Biochemist: One arginine stands out on this target, a basic residue in a patch rich in acids. The target is the probable metallophosphoesterase MTH_1774, and the binder is a 68-residue minibinder. Here are the two sequences.
Target: MLIGVISDTHIPDRASEIPEAVFDAFRDVELILHAGDLTSPDILTELETLAPVECVQGNMDRHYGIETPRSRLFEIESFRVGLIHGEVYPRGDTQQLRYLGLELGADVLISGHTHQPFIRELEDMVLLNPGSPTVPRLTDPSVMVLRIDGEKLDAEIIRTGAPVCRSLNFRR
Starting binder: MRYRIVFIFKDGGKLRVIDFEIDDDDLSLEGLFALLAYLLRFKNVGPDELEFIAERFLRLRRRRRRRR

The two are predicted to dock like this:
């Protein structure tokens, strides 16, 4: 199953439109997960032209009158995929995110909020963040694509705009 | 250009994670063989996992060709 993962679009409050690269990256996906901070319901309608969309509430969405669940858990093949915006202190703290993932029962926790993509292996789960395709924080604009097949999953961070900097990055 | 990918495999209820980057220059058949040879260093990397990783690698290669 191919899944598009997107977060922190901030349209129209901080950006004007979804980049064309998002539609290119998601053209074959069967489901889209949005980790919140839309900030218009029209974003859901636009993404729904590609695949069914599931969304959770970001910190800015309620201010704009958008009513979505605070968190979701999806059982996709053998994986328990959690979706939450990830409003934790300090921002992006992996232990606070881990606590939220444990409460959800997630193997894989998708969060946003930081506008920075990351992949973090913890003892009992993997943390994923797609970044922001429109308003990244000191990084490239991005989305993420997941592929799940039985007990196998891969996740790719996909840039949706011009490259910002090169990183020497072999994870251990 | 580099491609950032993580592979996650469930094994007896535990997660095995392989996180690496693929340089655009290594997105070749020689690069695929080098990747698979590297992965054989991991315990319990079976044929299904190798096939899953190889399939992703080949999809990246096809996507790059569409961009010229």
That arginine is the target's R147, with D149, D154 and E156 nearby. What meets it in the starting design?

Structural biologist: The binder's second helix does. Its E55 forms a salt bridge with the target's R147, and F52 lies against R147, D149, K152, L153 and D154. One helix turn on, R56 pairs with the target's D154 and E156. Beside the helix, the binder's first strand runs along a target strand: R4, V6, I8 and K10 make backbone hydrogen bonds to I157, A155, L153 and E151. All of this is computed, not measured: the structures are models, and each verdict on binding reflects how a structure prediction model rated the interface.

Biochemist: Start at the edges. M1Q + R2T + F42E changes M1, which only grazes the target's R159, plus R2 and F42, which have no steady contact. Does that matter?

Structural biologist: It gives a predicted loss, so the baseline stays the starting design. Q1 still just brushes R159, while T2 and E42 touch nothing steadily. The contacts don't explain the drop.

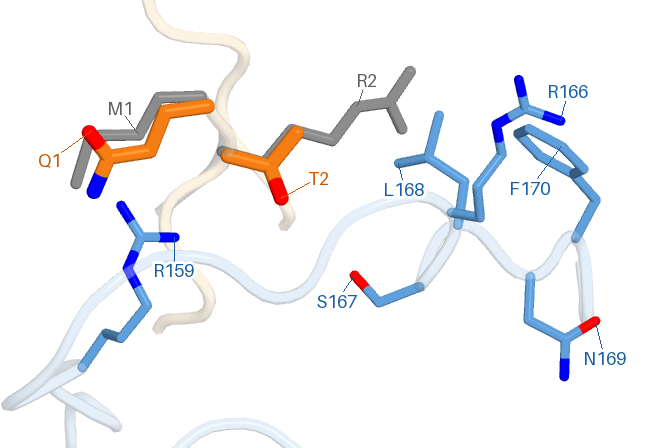
M1Q and R2T near the target's R159 and R166 to F170, with the old side chains in gray, the new ones in orange and the target's residues in blue. Here and below, any dashes link polar atoms that lie close in one sampled model; some don't hold up in repeat predictions, and the text doesn't count them.

Biochemist: Next is R4H + E21N + R66M. R4 makes a backbone hydrogen bond to the target's I157, E21 touches nothing steadily, and R66 sits near R27, a like charge.

Structural biologist: Predicted affinity holds about steady, and the baseline is kept. H4 loses the backbone bond and only skims A155, E156 and I157, V6 loses its contact with A155, and M66 lightly touches R27. Perhaps removing the clash of like charges at R27 offsets the losses, but the design can't separate the two.

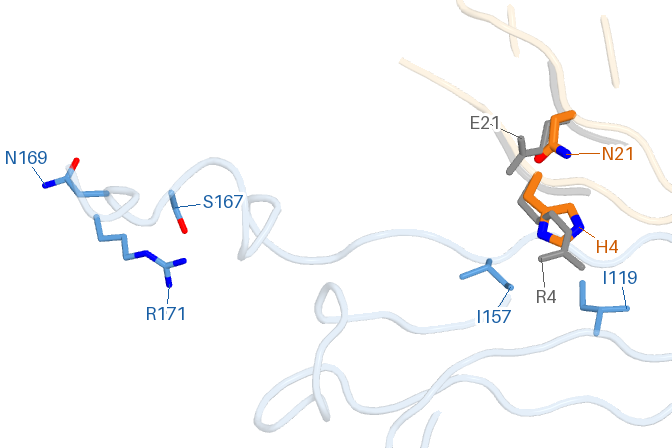
R4H and E21N, with the target's I119, I157, S167, N169 and R171.

Biochemist: What about R2H + L15I + D19E? L15, on the binder's second strand, rests against the target's D107 and M125. D19 grazes I119, and R2 is free.

Structural biologist: Predicted affinity decreases, so the baseline doesn't move. I15 keeps D107 but loses M125, and V6 again loses A155. Isoleucine is as greasy as leucine but differently branched, so it may not reach M125 as well. H2 and E19 have no steady contact.

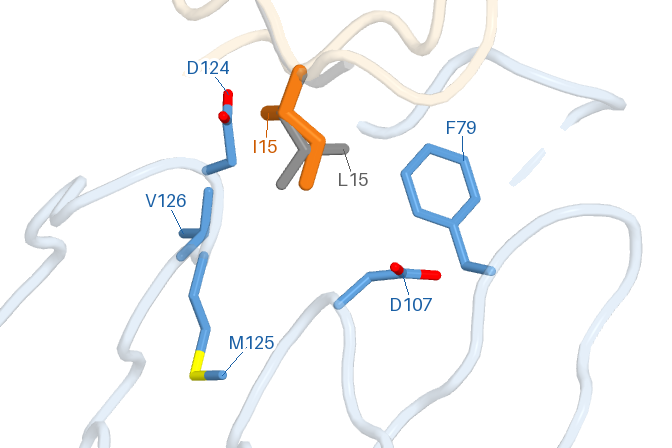
L15I beside the target's F79, D107, D124, M125 and V126.

Biochemist: R4E + L15K + F52L changes three contact residues: R4 at I157, L15 at D107 and M125, and F52 in its broad contact around R147, where its backbone also hydrogen-bonds to that arginine.

Structural biologist: That is a large predicted loss, and the baseline stands. The model no longer places the binder reliably, so there are no new contacts to read. One plausible factor is that leucine offers less surface than phenylalanine at position 52, though any of the three could be responsible.

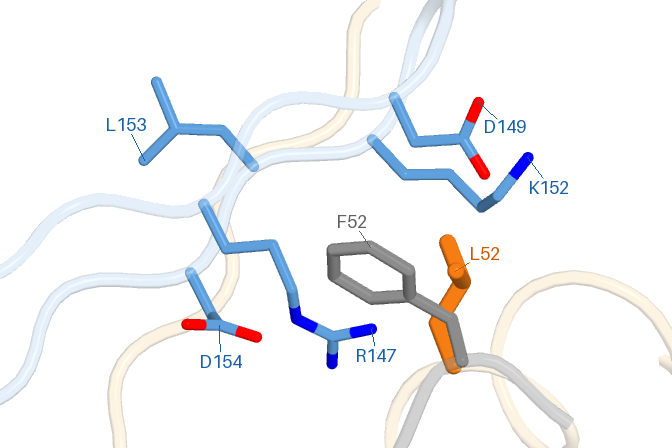
F52L laid onto the earlier design's pose, with the target's R147, D149, K152, L153 and D154.

Biochemist: Now Y3V + F7H + E21P. Y3 brushes the target's E156, F7 lies against D154, and E21 is off the interface.

Structural biologist: Predicted affinity falls sharply, and the baseline is unchanged. The binding pose becomes unreliable. Proline can't donate a backbone hydrogen bond, so P21 may disturb the binder's own second strand, but F7H could matter just as much.

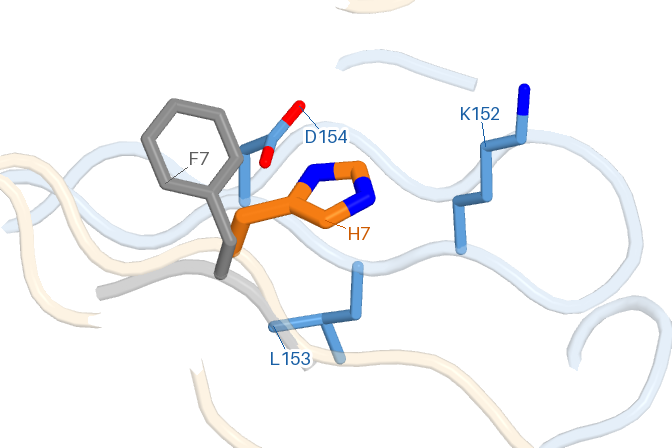
F7H near the target's K152, L153 and D154.

Biochemist: M1Q + F9L + F52V trims two aromatics. F9 covers the target's K152, F52 spans the R147 to D154 patch, and M1 just touches R159.

Structural biologist: Another large predicted loss, with no dependable pose, so the baseline remains. Valine is much smaller than phenylalanine and probably leaves part of the patch uncovered. F9L changes alongside it, so the blame is shared.

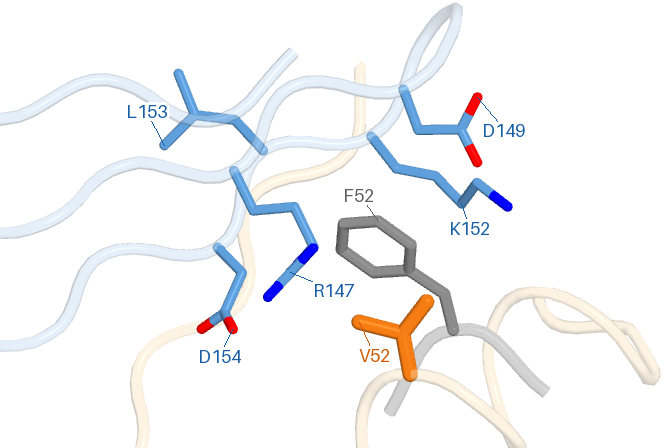
F52V against the target's R147, D149, K152, L153 and D154.

Biochemist: Consider Y3N + F9Y + R56Y. R56 has salt bridges to the target's D154 and E156, although R147 is a like charge close by. F9 rests on K152, and Y3 grazes E156.

Structural biologist: The design does far worse by prediction, and the earlier baseline is retained. The modelled placement is lost. Tyrosine has no positive charge to offer D154 and E156, which is a likely contributor.

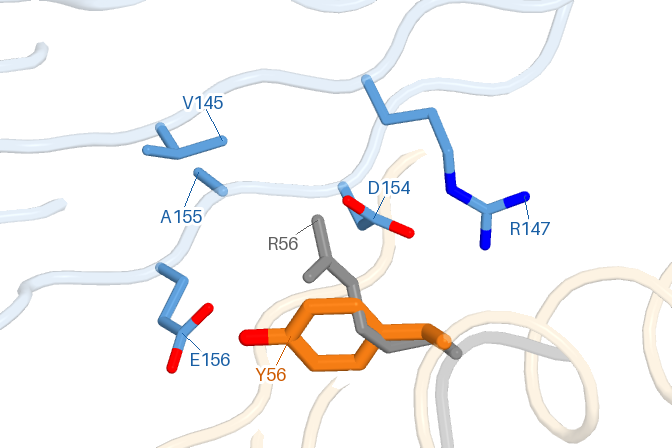
R56Y with the target's V145, R147, D154, A155 and E156.

Biochemist: I18F + L35H + D48A is mostly away from the target. I18 and L35 make no steady contact, and D48 only skims K152.

Structural biologist: Here there is a plain predicted gain, and all three mutations carry forward into a new baseline. F18 and H35 still touch nothing, and A48 skims K152 as before. Elsewhere, R4 now also lies against I157, while L15 loses D107. These contacts don't account for the gain, and no single mutation can claim it.

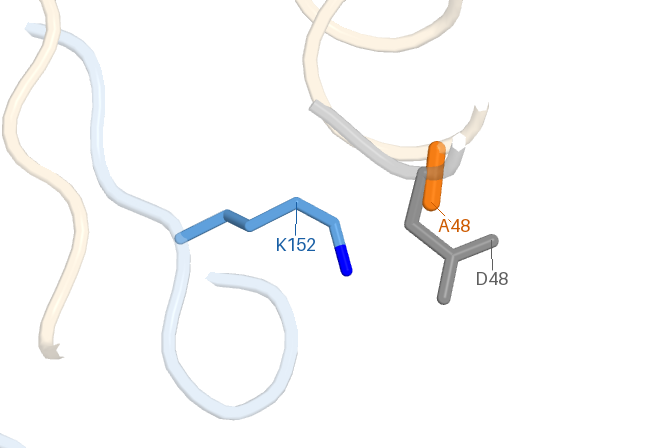
D48A beside the target's K152.

Biochemist: On that new baseline, M1Q + E49N + R56G. M1 now rests against the target's R159, E49 lightly touches K152, and R56 still pairs with D154 and E156.

Structural biologist: Predicted affinity drops steeply, and the baseline holds. No trustworthy pose emerges. Glycine removes the whole side chain at 56, and with it the charge that answers the two acids, so that is a reasonable suspect.

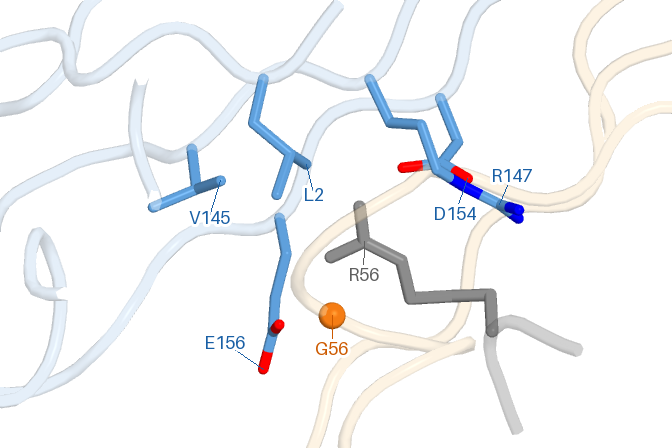
R56G laid onto the earlier design's pose, with the target's L2, V145, R147, D154 and E156.

Biochemist: K10A + L15H + E49Q reaches the other end of the strand. K10 forms a salt bridge with the target's D107, and its side chain hydrogen-bonds to the backbone of S78. L15 rests on M125, and E49 grazes K152.

Structural biologist: The predicted loss is large, and the baseline is not replaced. The interface can't be modelled with confidence. Alanine can't form K10's salt bridge, which may weaken that end, but L15H is confounded with it.

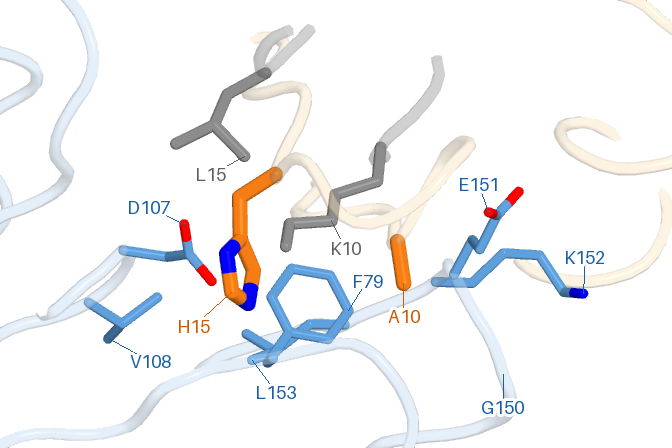
K10A and L15H laid onto the earlier design's pose, near the target's F79, D107, V108, E151 and L153.

Biochemist: R2V + I8E + D19E puts an acid in a greasy spot. I8 sits among the target's F79, V126 and L153, and its backbone bonds to L153. R2 brushes R159, and D19 brushes I119.

Structural biologist: The prediction turns much worse, and the baseline stays put. The binder has no settled position. Burying a charged glutamate against F79, V126 and L153 should be costly, and I'd infer that it contributes most plausibly here.

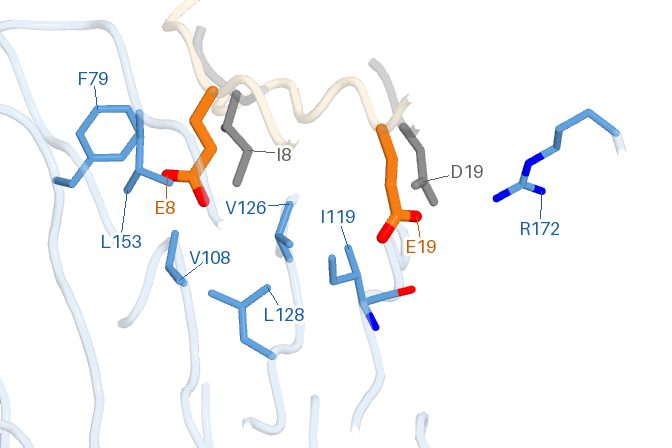
I8E and D19E laid onto the earlier design's pose, with the target's F79, V108, I119, V126, L128, L153 and R172.

Biochemist: D19P + F20Y + V45L goes back to the periphery. D19 grazes the target's I119, while F20 and V45 have no steady contact.

Structural biologist: Predicted affinity increases plainly, and the three mutations join the baseline. None of the new residues holds a steady contact, and P19 even gives up I119. But L15 regains D107, and V17 adds V126 to its contact with E121. The effect is probably indirect, through the second strand, and can't be assigned to one mutation.

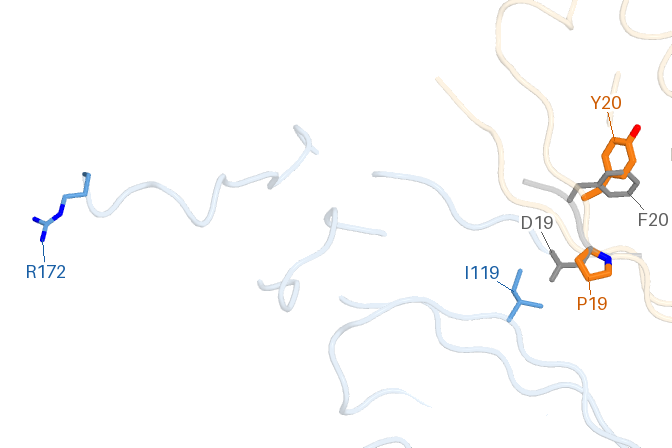
D19P and F20Y near the target's I119 and R172.

Biochemist: With those in place, R4D + I8Y + R56G. R4 has its backbone bond and side-chain contact at the target's I157, I8 fills the F79, V126 and L153 pocket, and R56 pairs with D154 and E156.

Structural biologist: A heavy predicted loss, so the baseline survives. Nothing about the pose is dependable. Tyrosine is bulkier than isoleucine and brings a polar hydroxyl, so it may fit that pocket poorly, but R4D and R56G are equally open to suspicion.

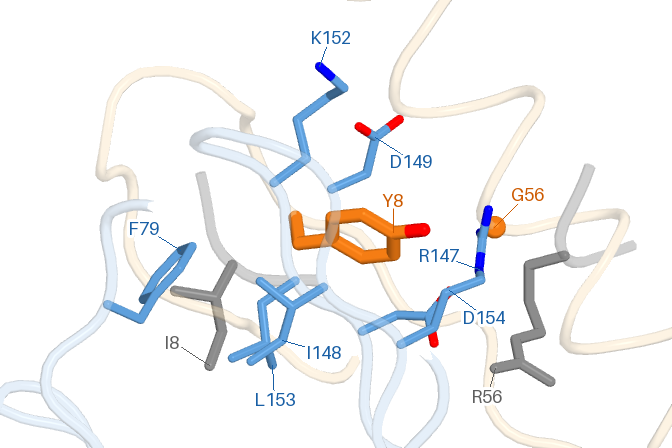
I8Y and R56G laid onto the earlier design's pose, with the target's F79, R147, D149, K152, L153 and D154.

Biochemist: R4S + F52G + R63Y touches both elements. R4 is at I157, F52 covers the R147 patch, and R63 forms a salt bridge with the target's E156.

Structural biologist: Predicted affinity decreases greatly, and the baseline is kept. The model can't commit to an arrangement. Glycine at 52 has no side chain to cover the patch, a likely part of the problem, while R63Y also gives up a positive charge.

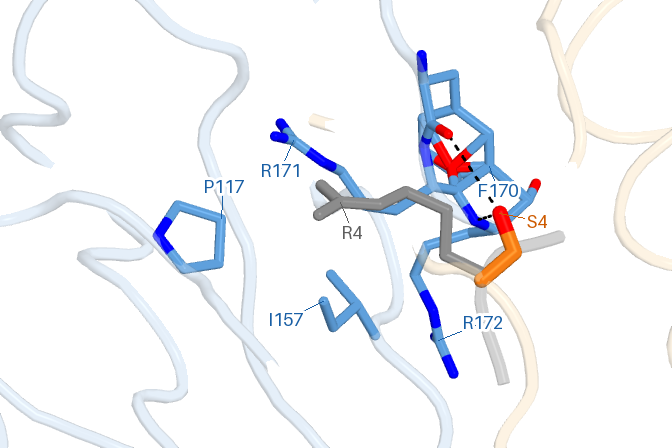
R4S near the target's P117, I157, F170, R171 and R172.

Biochemist: F9E + A48L + F52Y is a gentler test at 52, since tyrosine is still aromatic. F9 lies on K152, A48 skims that same lysine, and F52 covers its usual patch.

Structural biologist: Even so, the predicted loss is large, and the baseline goes on unchanged. The pose is unreliable again. Tyrosine adds a polar hydroxyl where phenylalanine has none, which may not suit this contact, but F9E and A48L cloud the reading.

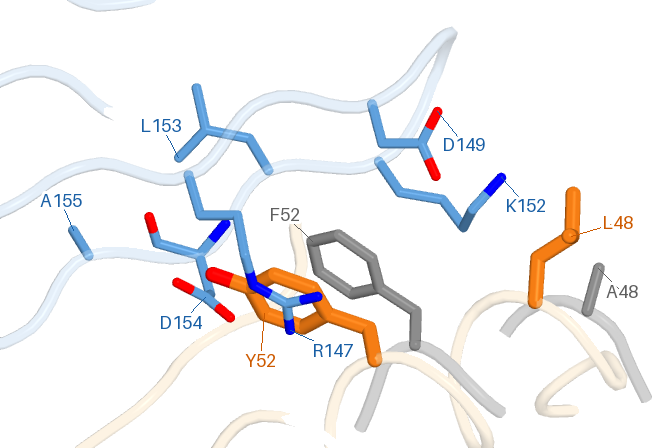
F52Y and A48L laid onto the earlier design's pose, with the target's R147, D149, K152, L153, D154 and A155.

Biochemist: I8V + F52H + R63K is conservative at two positions. I8 touches F79, V126 and L153, F52 spans R147 to D154, and R63 pairs with E156.

Structural biologist: It's a predicted loss, though not a large one, and the baseline stays. V8 keeps every contact I8 had, including the backbone bond. H52 keeps only K152 and adds a hydrogen bond to D154, K63 loses E156, and R66 is no longer near R27. The smaller, more polar histidine probably covers the patch less well.

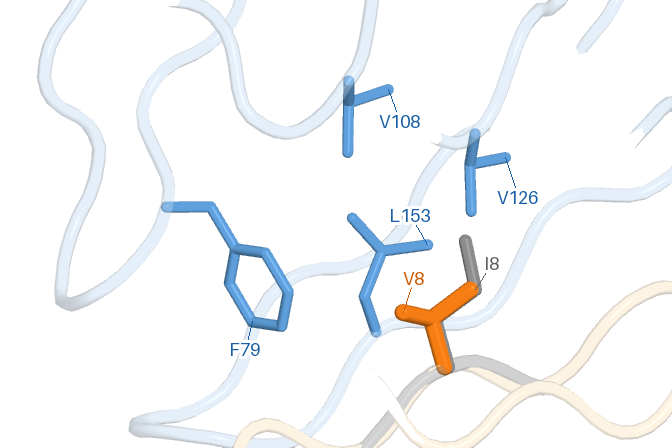
I8V with the target's F79, V108, V126 and L153.

Biochemist: F7V + F9Q + R56E reverses a charge. F7 rests on the target's D154, F9 on K152, and R56 bridges D154 and E156.

Structural biologist: The predicted result is far weaker, and the baseline is untouched. No firm pose comes back. Glutamate would put a negative charge beside two acids, so repulsion is a sensible inference, with the two phenylalanine changes adding uncertainty.

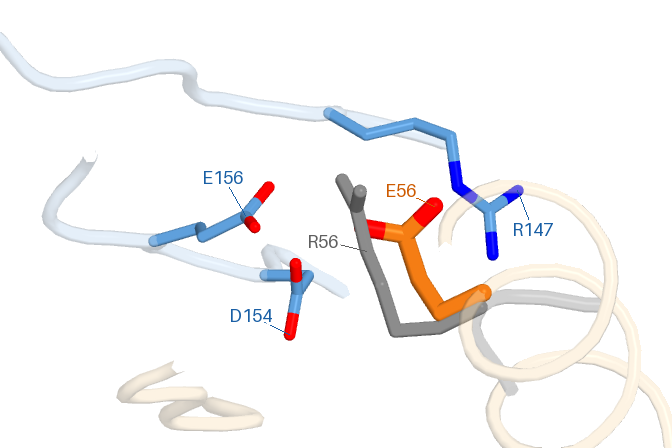
R56E facing the target's R147, D154 and E156.

Biochemist: I5Y + V6F + I8W enlarges the strand. I5 lies against the target's E156, V6 against I119 and A155, and I8 against F79, V126 and L153.

Structural biologist: Predicted affinity plunges, and the baseline persists. The binder can't be placed with confidence. Three larger side chains along a closely paired strand may simply crowd it, though the design doesn't show which one matters.

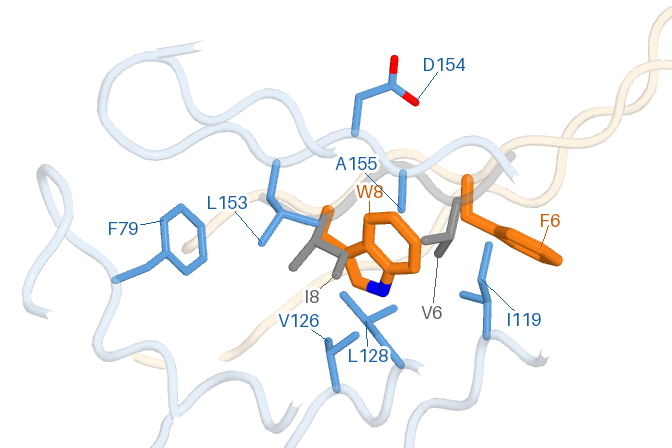
I8W and V6F near the target's F79, I119, V126, L128, L153, D154 and A155.

Biochemist: And K10P + L15D + F52A? K10 has its salt bridge to the target's D107 and a backbone bond to E151, L15 touches D107 and M125, and F52 covers the R147 patch.

Structural biologist: That too is a large predicted loss, with no reliable pose, and the baseline stands. Proline lacks both lysine's charge and a backbone hydrogen to donate, and L15D sets an acid near D107. Either could hurt, as could losing the aromatic at 52.

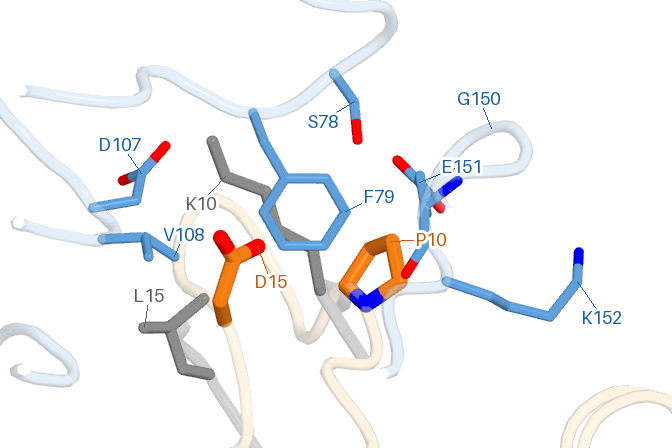
K10P and L15D laid onto the earlier design's pose, with the target's S78, F79, D107, V108, E151 and K152.

Biochemist: So which design comes out on top?

Structural biologist: The baseline that carries I18F + L35H + D48A + D19P + F20Y + V45L. Its predicted gain over the start is large, and its modelled interface is confident.
Best design: MRYRIVFIFKDGGKLRVFPYEIDDDDLSLEGLFAHLAYLLRFKNLGPAELEFIAERFLRLRRRRRRRR

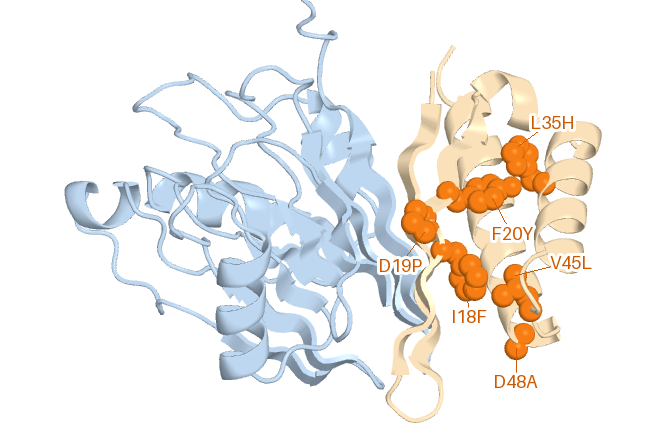
The whole final complex, with the target in pale blue, the binder in pale orange and the side chains that differ from the start as orange spheres.

Biochemist: What does this target want from a binder?

Structural biologist: The predictions favor a strand that pairs with the target's E151 to I157 stretch, and a helix that covers R147 while answering the acids. At position 8, they favor a medium-sized greasy residue: isoleucine is the best seen, valine keeps its contacts, and designs with glutamate, tyrosine or tryptophan fare far worse. At 52, they favor phenylalanine, since all six replacements sit in losing designs. At 56, arginine suits D154 and E156, and tyrosine, glycine and glutamate all come with large losses. At 63, arginine keeps a salt bridge to E156 that lysine doesn't.

Biochemist: And the far end of the strand?

Structural biologist: Lysine at 10 suits D107 and the backbone of S78, and leucine at 15 suits M125. Avoid acids at 4, 8, 15 and 56, and avoid proline at 10. These lessons keep some doubt, because the mutations always came in threes. F7 and F9 are less certain still, as their changes came with others that could explain the losses. Both gains came from positions with little or no direct contact, so the periphery is worth exploring while the core contacts are left alone.